Interviewer: This site on a DUF7000 domain-containing protein from Youngiibacter mixes oily and aromatic side chains with charges and exposed backbone. How does a binder cover the oily parts without stranding polar groups away from water?

The target sequence is: MDKLNDQVARYHEELKKGYLQKAYRGIMEFMSGTRTYLSESHADMTTGALYQGFMDMTFFTMTPETLKARKLKVAIVYLHDNNSFEAWLSGTNRQVQSDYLKSLKGTDLSGYELSEAAPGVDSIISLTIAEGPDFNDAEALKKLIEAETMRFITDMERLVSYAKNK

The starting minibinder, 88 residues long, is: MSVKDIDLDKLLEELLERLVKLIEENADEGSELSKDAVKEIIKEAVEEYRDSPDFAEDVATEVARRAGLPMYQDEIREVVEEVLRELR

Computed backbone of the complex, before any changes:
């Protein structure tokens, strides 16, 4: 299993079954459609490009001016290994992210938890939007993502107003 | 949608300077990616997508992926777009 030829052979065998390509394409079409919907429905927000990824994560950002002015962004993330959607508050660089992790420590986070300050951690705060989402009811899933993300954004705007970078 | 009168040597020089800095500033502390490896990633992306109508987006996606910084794709794209604007 450790050599590339062996890994490619297993990859090929799974691809021949056809279900991986269909699932991946369906997830990309859903994320692309959701990004377009949110961009059009929330024109006052800055929407980033879709990062399709390589079966690790697929995401795009949707950020109000209040957070953007603080060098923050909100990502809507599909985590392929978990089959889950999350919303992340992140810095536009690691210094901003580190600064907010420090300034929010010890404040009232209204039930949210700060992310770990460790390599590979890309969020300051995260929200689980859905575990085991129902892609077959794409309209309902899109509306759930919208509602939970907008609630998260409102909460993040309030929380960061108490931080030292306010 | 790049239309093409940009001096490619100047573009690469500016991108190497700014993107290497951005990537080094945002790399995880345990990153094994050398400065020379980052420069090669940028050079290869510019060469691969030099004729792309979506040059900035394609370069940013490729660089973010290979540098292990997917969350900074938009910031990389903004740097590429800024350099393109400055060189027109």
């Amino acid at each position: 299993m450790d050599k590339l030829n062996d890994q490619v052979a297993r990859y090929h065998e799974e691809l021949k079954k056809g279900y991986l390509q269909k699932a991946y394409r369906g997830i990309m079409e859903f994320m692309s459609g959701t990004r377009t919907y949110l961009s059009e429905s929330h024109a006052d927000m800055t929407t980033g490009a879709l990062y399709q990824g390589f079966m690790d994560m697929t995401f795009f950002t949707m950020t109000p001016e209040t957070l953007k002015a603080r060098k923050l962004k909100v990502a809507i993330v599909y985590l392929h290994d978990n089959n889950s959607f999350e919303a992340w508050l992140s810095g536009t660089n690691r210094q901003v992210q580190s600064d907010y992790l420090k300034s929010l420590k010890g404040t009232d986070l209204s039930g949210y938890e700060l992310s770990e300050a460790a390599p590979g951690v890309d969020s300051i705060i995260s929200l689980t939007i859905a575990e085991g989402p129902d892609f077959n009811d794409a309209e309902a899933l899109k509306k759930l993502i919208e509602a939970e993300t907008m609630r998260f954004i409102t909460d993040m705007e309030r929380l960061v107003s108490y931080a030292k970078n306010k | 949608m790049s239309v093409k009168d940009i001096d490619l040597d100047k573009l690469l020089e500016e991108l190497l300077e700014r993107l290497v800095k951005l990537i080094e500033e945002n790399a995880d502390e345990g990153s094994e990616l050398s400065k020379d490896a980052v420069k090669e990633i940028i050079k290869e992306a510019v060469e691969e997508y030099r004729d792309s109508p979506d040059f900035a987006e394609d370069v940013a996606t490729e660089v973010a992926r290979r540098a292990g910084l997917p969350m900074y794709q938009d910031e990389i794209r903004e740097v590429v777009e800024e350099v393109l604007r400055e060189l027109r």

Designer: Every structure and binding effect we discuss is computed, not measured. At the start, a binder loop sets Pro70 against target Tyr51 and Met57, and Met71 against the target's strands. The binder's Asp28 and Glu75 pair with positive target side chains nearby. Each trial makes substitutions in the best binder so far, which we call the baseline.

Interviewer: The first trial changes Glu57 to Gln and Tyr72 to Met. Glu57, in helix 3, grazes target Ala49, while loop residue Tyr72 lies against target Thr92, Asn93 and Arg94. True or false: this would boost affinity.

Designer: False; predicted affinity stays about level, and the baseline stands. Gln57 still grazes target Ala49, and Met72 only brushes target Lys73 and Thr92. The tyrosine seems replaceable, though the contacts don't explain why losing its packing costs so little.

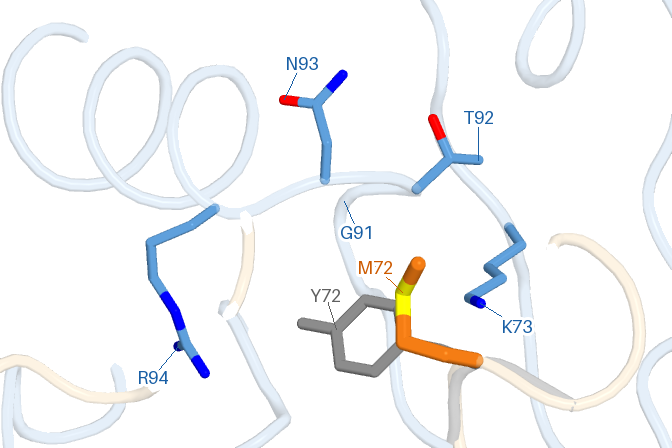
Tyr72 to Met is shown near target Lys73, Thr92, Asn93 and Arg94, with the old side chain gray, the new one orange and target residues blue. These views use one predicted model apiece and draw its polar contacts as dashes; some don't hold up in repeat predictions, and the text doesn't count them.

Interviewer: Next come Asp28 to Ala and Tyr72 to Trp. Asp28, in a loop, forms a salt bridge with target Arg94, touches target Pro119 and hydrogen-bonds to the backbone of target Gly120. Is binding left intact?

Designer: No, predicted binding is severely impaired, and no reliable binding arrangement emerges. Alanine cannot make the salt bridge, and tryptophan may be too bulky, so either could be responsible.

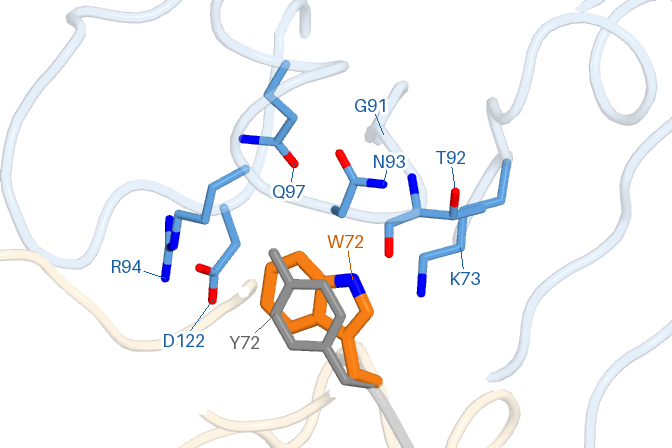
Tyr72 to Trp is shown near target Lys73, Thr92, Asn93 and Arg94.

Interviewer: Suppose the baseline acquires Tyr72 to Met and Glu75 to Lys. Glu75, in helix 4, makes a salt bridge to target Lys73 and rests on target Thr92. Which way would binding move?

Designer: Far downward, the prediction says, with the binder's placement uncertain. Met72 is tolerated in the first trial, so suspicion falls on Lys75, which would face target Lys73 with a like charge.

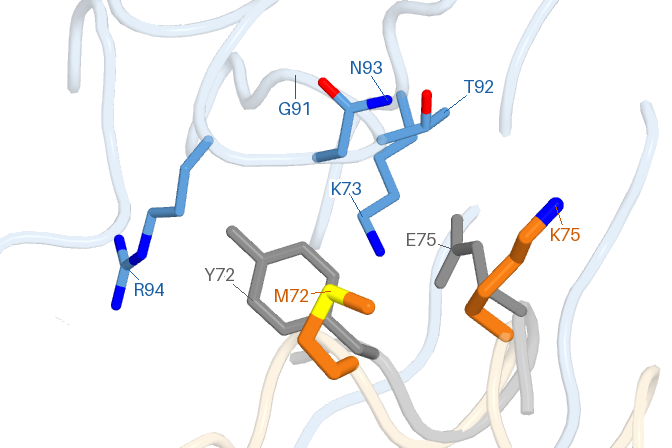
Tyr72 to Met and Glu75 to Lys are shown with target Lys73, Thr92 and Arg94.

Interviewer: Glu25, in helix 1, just reaches target Arg94. Rate Glu25 to Phe, together with Glu75 to Asp at the bridge to target Lys73, as positive, negative or null for affinity.

Designer: Strongly negative, as computed, with no dependable bound structure. Aspartate keeps the charge but is one carbon shorter, so reach may matter. The new phenylalanine could also be at fault.

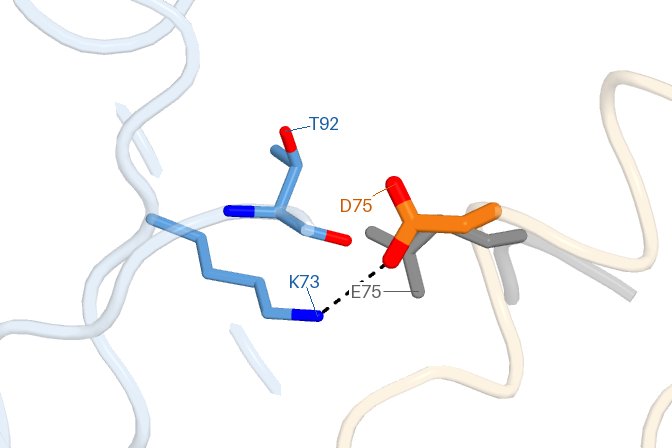
Glu75 to Asp is shown beside target Lys73 and Thr92.

Interviewer: Now Asp28 to Met and Met71 to Gln. Met71 nestles among target Met57, Phe59, Ala75, Trp88 and Asp122, and its backbone hydrogen-bonds to target Lys73. True or false: affinity would rise.

Designer: False; predicted affinity goes down. Met28 touches target Arg94 and Gly120 but offers no charge. Gln71 keeps the backbone bond and adds a hydrogen bond to target Asp122, yet gives up the hydrophobic packing. Elsewhere, binder Asp74 gains target Gly48, binder Pro70 loses target Met57, and binder Asn26 and Tyr72 stop resting on target Arg94. The lost packing and salt bridge probably outweigh the gains.

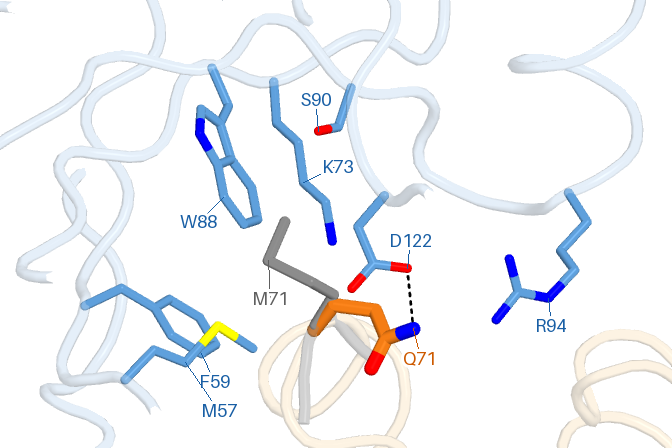
Met71 to Gln is shown among target Met57, Phe59, Lys73, Trp88 and Asp122.

Interviewer: Does binding stay intact with Glu25 to Pro and Asp28 to Leu, replacing both acids near target Arg94?

Designer: No, modelled binding suffers greatly, and the binder has no clear position. Leucine resembles aspartate in shape but cannot pair with arginine. Proline, which lacks a backbone amide hydrogen, may also disrupt helix 1.

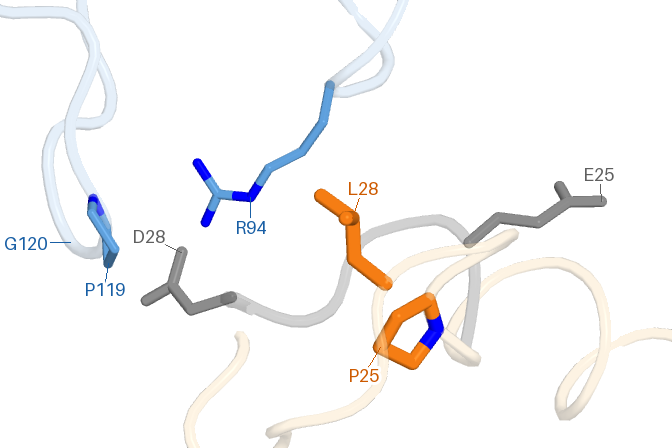
Asp28 to Leu and Glu25 to Pro are overlaid on the baseline's pose near target Arg94, Pro119 and Gly120.

Interviewer: Imagine Arg65 to Leu with Asp74 to Gly. Arg65, in helix 3, leans on target Phe54, and Asp74, in helix 4, hydrogen-bonds to the backbone of target Ala49. Where would binding go?

Designer: Downward, by prediction, and the new contacts are too uncertain to describe. Glycine removes the bonding side chain and may loosen the helix, while leucine may not cover the ring as arginine does.

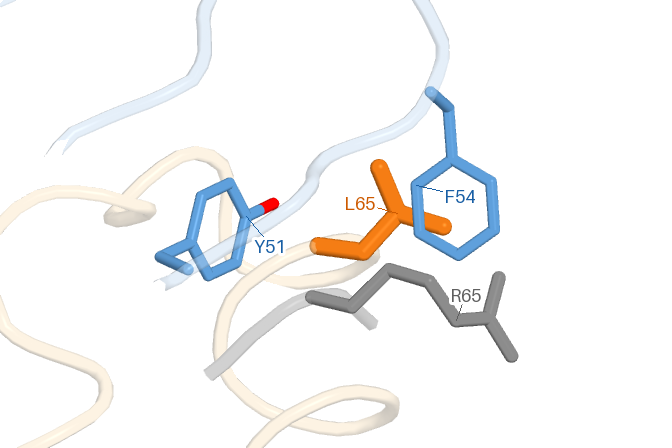
Arg65 to Leu is shown beside target Tyr51 and Phe54.

Interviewer: How would you rate Glu25 to Ala plus Leu69 to Glu: positive, negative or null? Loop residue Leu69, like Glu25, only skims target Arg94.

Designer: Very negative in the prediction, which settles on no trustworthy complex. Such faint contacts don't explain that. Perhaps Leu69 supports the binder's own loop in a way a charged residue cannot.

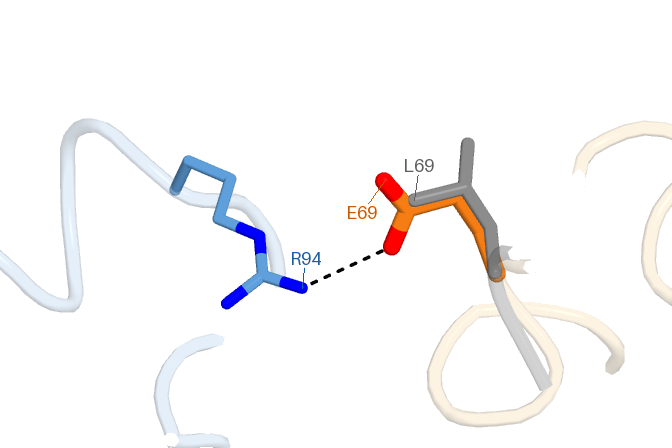
Leu69 to Glu is shown near target Arg94.

Interviewer: Take Met71 to Phe and Gln73 to Phe. Met71 sits on the target's strands, and Gln73, in helix 4, touches target Tyr51. True or false: these would raise affinity.

Designer: True, predicted affinity goes up, and both substitutions enter the baseline. Phe71 keeps methionine's partners and adds packing against target Lys73 and Ser90. Phe73 reaches target Ala49 as well as Tyr51. Binder Thr61 now meets target Phe54, and binder Arg77 meets target Ala49. The rings plausibly bury more nonpolar surface, though neither can be credited alone.

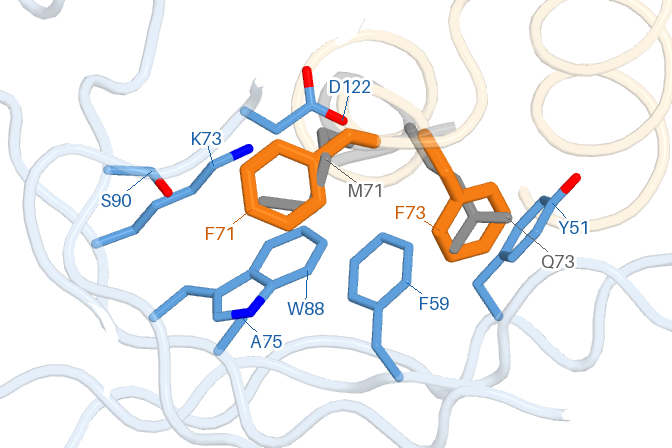
Met71 to Phe and Gln73 to Phe are shown with target Tyr51, Phe59, Lys73, Trp88 and Ser90.

Interviewer: Do Glu57 to Arg and Phe73 to Tyr leave binding intact? Glu57 is at the fringe of target Ala49, while Phe73 covers that residue and target Tyr51.

Designer: No, they impair predicted binding. Arg57 makes no lasting contact, Tyr73 keeps only target Tyr51, and binder Arg77 also loses target Ala49. The added hydroxyl may shift the ring, or the charge reversal may disturb this edge.

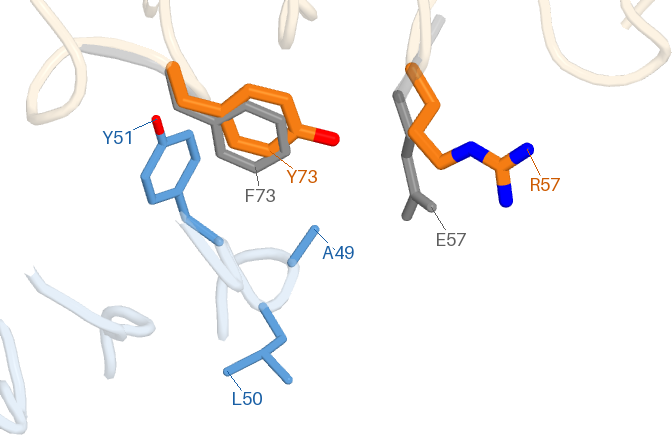
Phe73 to Tyr and Glu57 to Arg are shown by target Ala49, Leu50 and Tyr51.

Interviewer: Say the baseline takes Phe71 to Ile, on the target's strands, and Tyr72 to Phe, against target Thr92, Asn93 and Arg94. In which direction would binding move?

Designer: Upward, as modelled, and both are carried forward. Ile71 holds target Phe59, Lys73, Trp88, Ser90 and Asp122, with the backbone bond preserved, but leaves target Met57 and Ala75. Phe72 keeps tyrosine's partners, and binder Asn26 loses the bond from its backbone to target Arg94. These contacts don't explain the gain. Branched isoleucine might stiffen the loop, or shedding the hydroxyl might make the ring easier to bury.

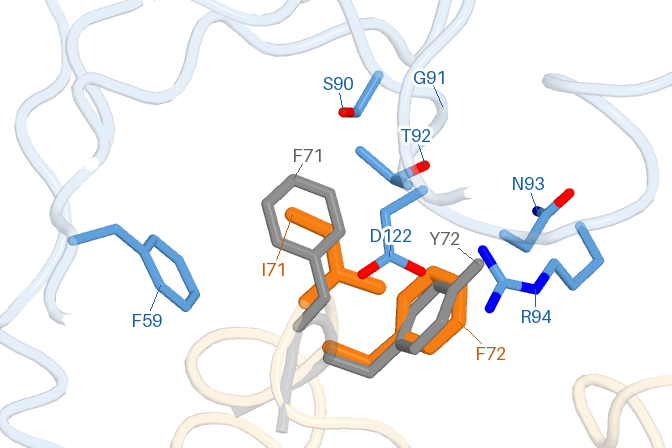
Phe71 to Ile and Tyr72 to Phe are shown with target Phe59, Ser90, Thr92, Asn93 and Arg94.

Interviewer: Rate Glu14 to Leu with Glu62 to Asp. Glu14, in helix 1, has no regular target partner, and Glu62, in helix 3, brushes target Phe54.

Designer: Null for predicted affinity, most likely, so neither is kept. Neither new side chain stays in touch with the target, which suggests these positions contribute little to the interface.

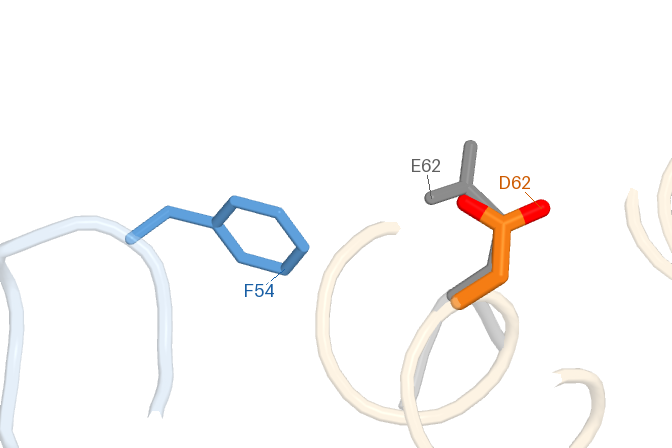
Glu62 to Asp is shown near target Phe54.

Interviewer: Consider Phe72 to Gly and Arg77 to Glu. Phe72 lies along target Thr92 through Arg94, and Arg77, in helix 4, touches target Ala49. True or false: affinity would increase.

Designer: False; computed affinity falls steeply, and no convincing fit appears. Glycine removes the ring and probably makes the loop floppier. Glu77 also puts another acid near binder Asp74, so the cause may be shared.

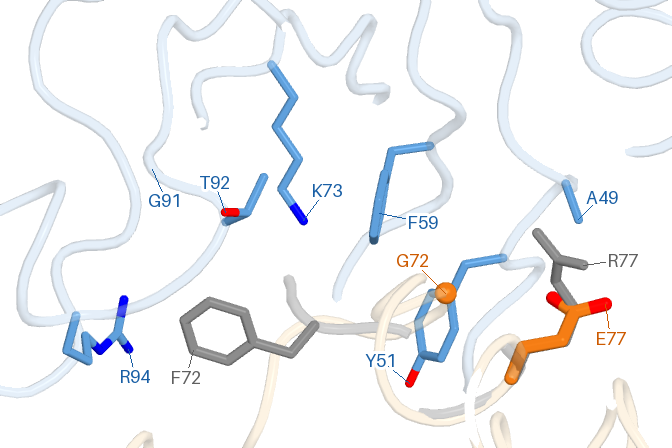
Phe72 to Gly and Arg77 to Glu are overlaid on the baseline's pose near target Ala49, Tyr51, Thr92 and Arg94.

Interviewer: Is binding preserved with Asn26 to Gln and Glu75 to Gln? Asn26, in helix 1, contacts target Asn93 and Arg94 and hydrogen-bonds to the latter's backbone. Glu75 pairs with target Lys73.

Designer: No, predicted binding is much weaker. Gln26 hydrogen-bonds to target Arg94 but no longer rests against it. Gln75 hydrogen-bonds to target Lys73 and the backbone of target Thr92, while binder Ile71 loses its packing with target Lys73 and Ser90. Neutral hydrogen bonds may be a poor replacement for the salt bridge, although the longer Gln26 could also displace the binder.

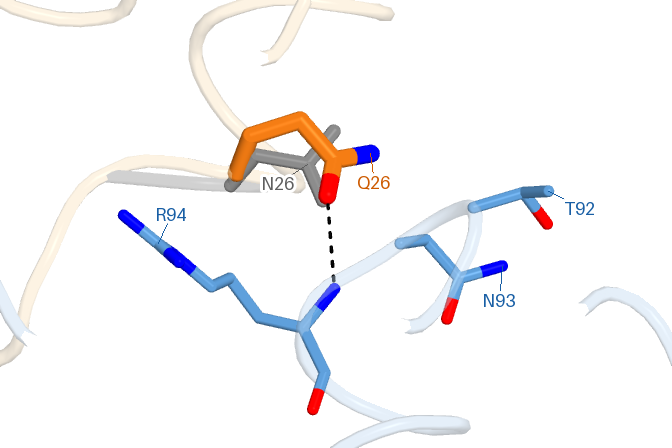
Asn26 to Gln is shown beside target Thr92, Asn93 and Arg94.

Interviewer: Picture Asp28 to Gln, at the bridge to target Arg94, with Phe73 to Val, over target Ala49 and Tyr51. Which way does binding go?

Designer: Downward, according to the prediction. Gln28 only skims aspartate's former partners, and Val73 keeps target Tyr51 but misses Ala49. Binder Asn26 regains its backbone bond, but binder Thr61 and Ile71 lose some packing. Both the missing charge and the smaller hydrophobic side chain could contribute.

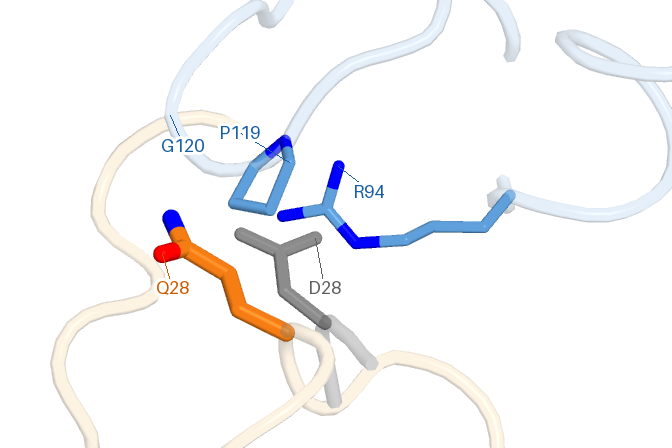
Asp28 to Gln is shown with target Arg94, Pro119 and Gly120.

Interviewer: Positive, negative or null: Ala64 to Met with Phe72 to His? Ala64, in helix 3, lightly touches target Tyr51, and Phe72 covers the stretch around target Asn93.

Designer: Sharply negative for expected affinity, and the binder cannot be placed with confidence. Histidine may be too polar for that surface, or methionine may crowd target Tyr51.

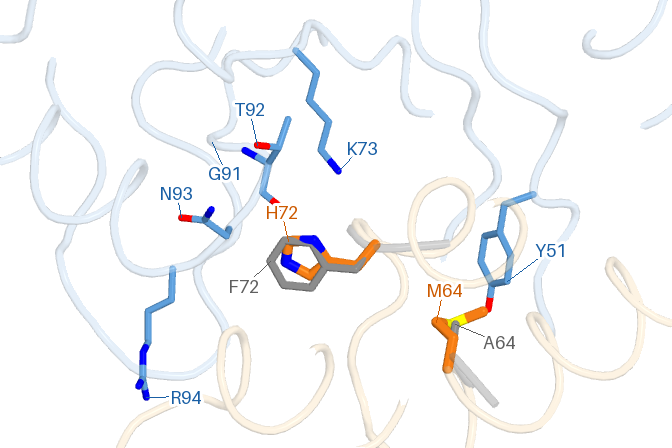
Phe72 to His and Ala64 to Met are shown near target Tyr51, Thr92, Asn93 and Arg94.

Interviewer: True or false: affinity would benefit from Arg65 to Leu, at the contact with target Phe54, and Phe72 to Glu, at the contact with target Thr92 through Arg94.

Designer: False; predicted affinity drops a long way, and the binder sits differently. Glu72 touches target Gly91, Thr92 and Asn93 and bonds to the backbone of target Arg94, without forming a salt bridge. Leu65 moves to target Thr46, Thr61, Lys68, Lys73 and Thr92. These new contacts probably reflect the loss of the earlier fit, which either substitution could cause.

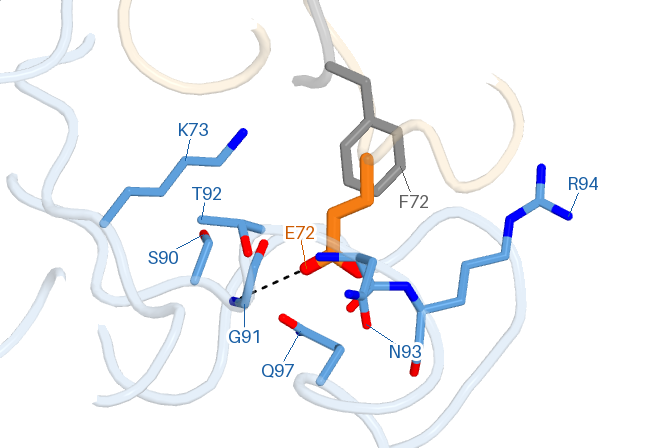
Phe72 to Glu is shown with target Gly91, Thr92, Asn93 and Arg94.

Interviewer: Which design comes out best overall?

Designer: The one from the eleventh trial. Relative to the start, it carries Met71 to Ile, Tyr72 to Phe and Gln73 to Phe. Its predicted binding is far better, and its interface is modelled with confidence.

Its sequence is: MSVKDIDLDKLLEELLERLVKLIEENADEGSELSKDAVKEIIKEAVEEYRDSPDFAEDVATEVARRAGLPIFFDEIREVVEEVLRELR

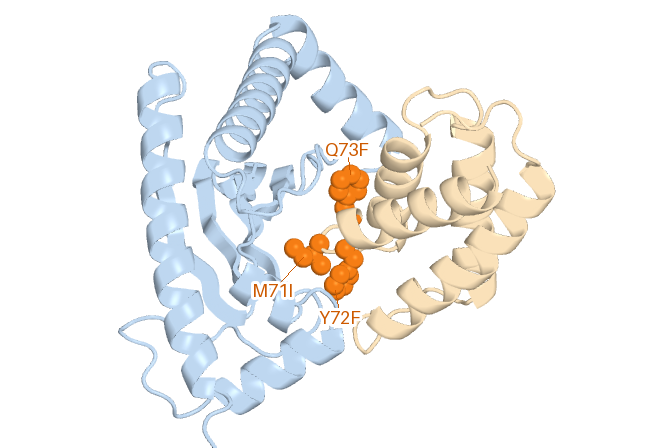
The final complex is shown with the target pale blue, the binder pale orange and the side chains that differ from the start as orange spheres.

Interviewer: So what does this target want from a binder?

Designer: The predictions favor a hydrophobic run at binder positions 71 to 73: isoleucine against target Phe59 and Trp88, phenylalanine along target Thr92 through Arg94, and another phenylalanine over target Ala49 and Tyr51. Around it, they favor keeping binder Asp28 paired with target Arg94, and binder Glu75 with target Lys73. The binder's Asn26 and Asp74 add hydrogen bonds to the target's backbone, while its Thr61, Arg65, Pro70 and Arg77 extend the packing.

Since the substitutions come in pairs, each preference is an inference. With that caution, the predictions argue against removing the charge at binder position 28, and against shortening, neutralizing or reversing the acid at 75. They also disfavor glutamine at 71, tyrosine or valine at 73, and glycine, histidine, glutamate or tryptophan at 72. What they favor is a well-fitted nonpolar center, flanked by acids that reach the target's positive charges.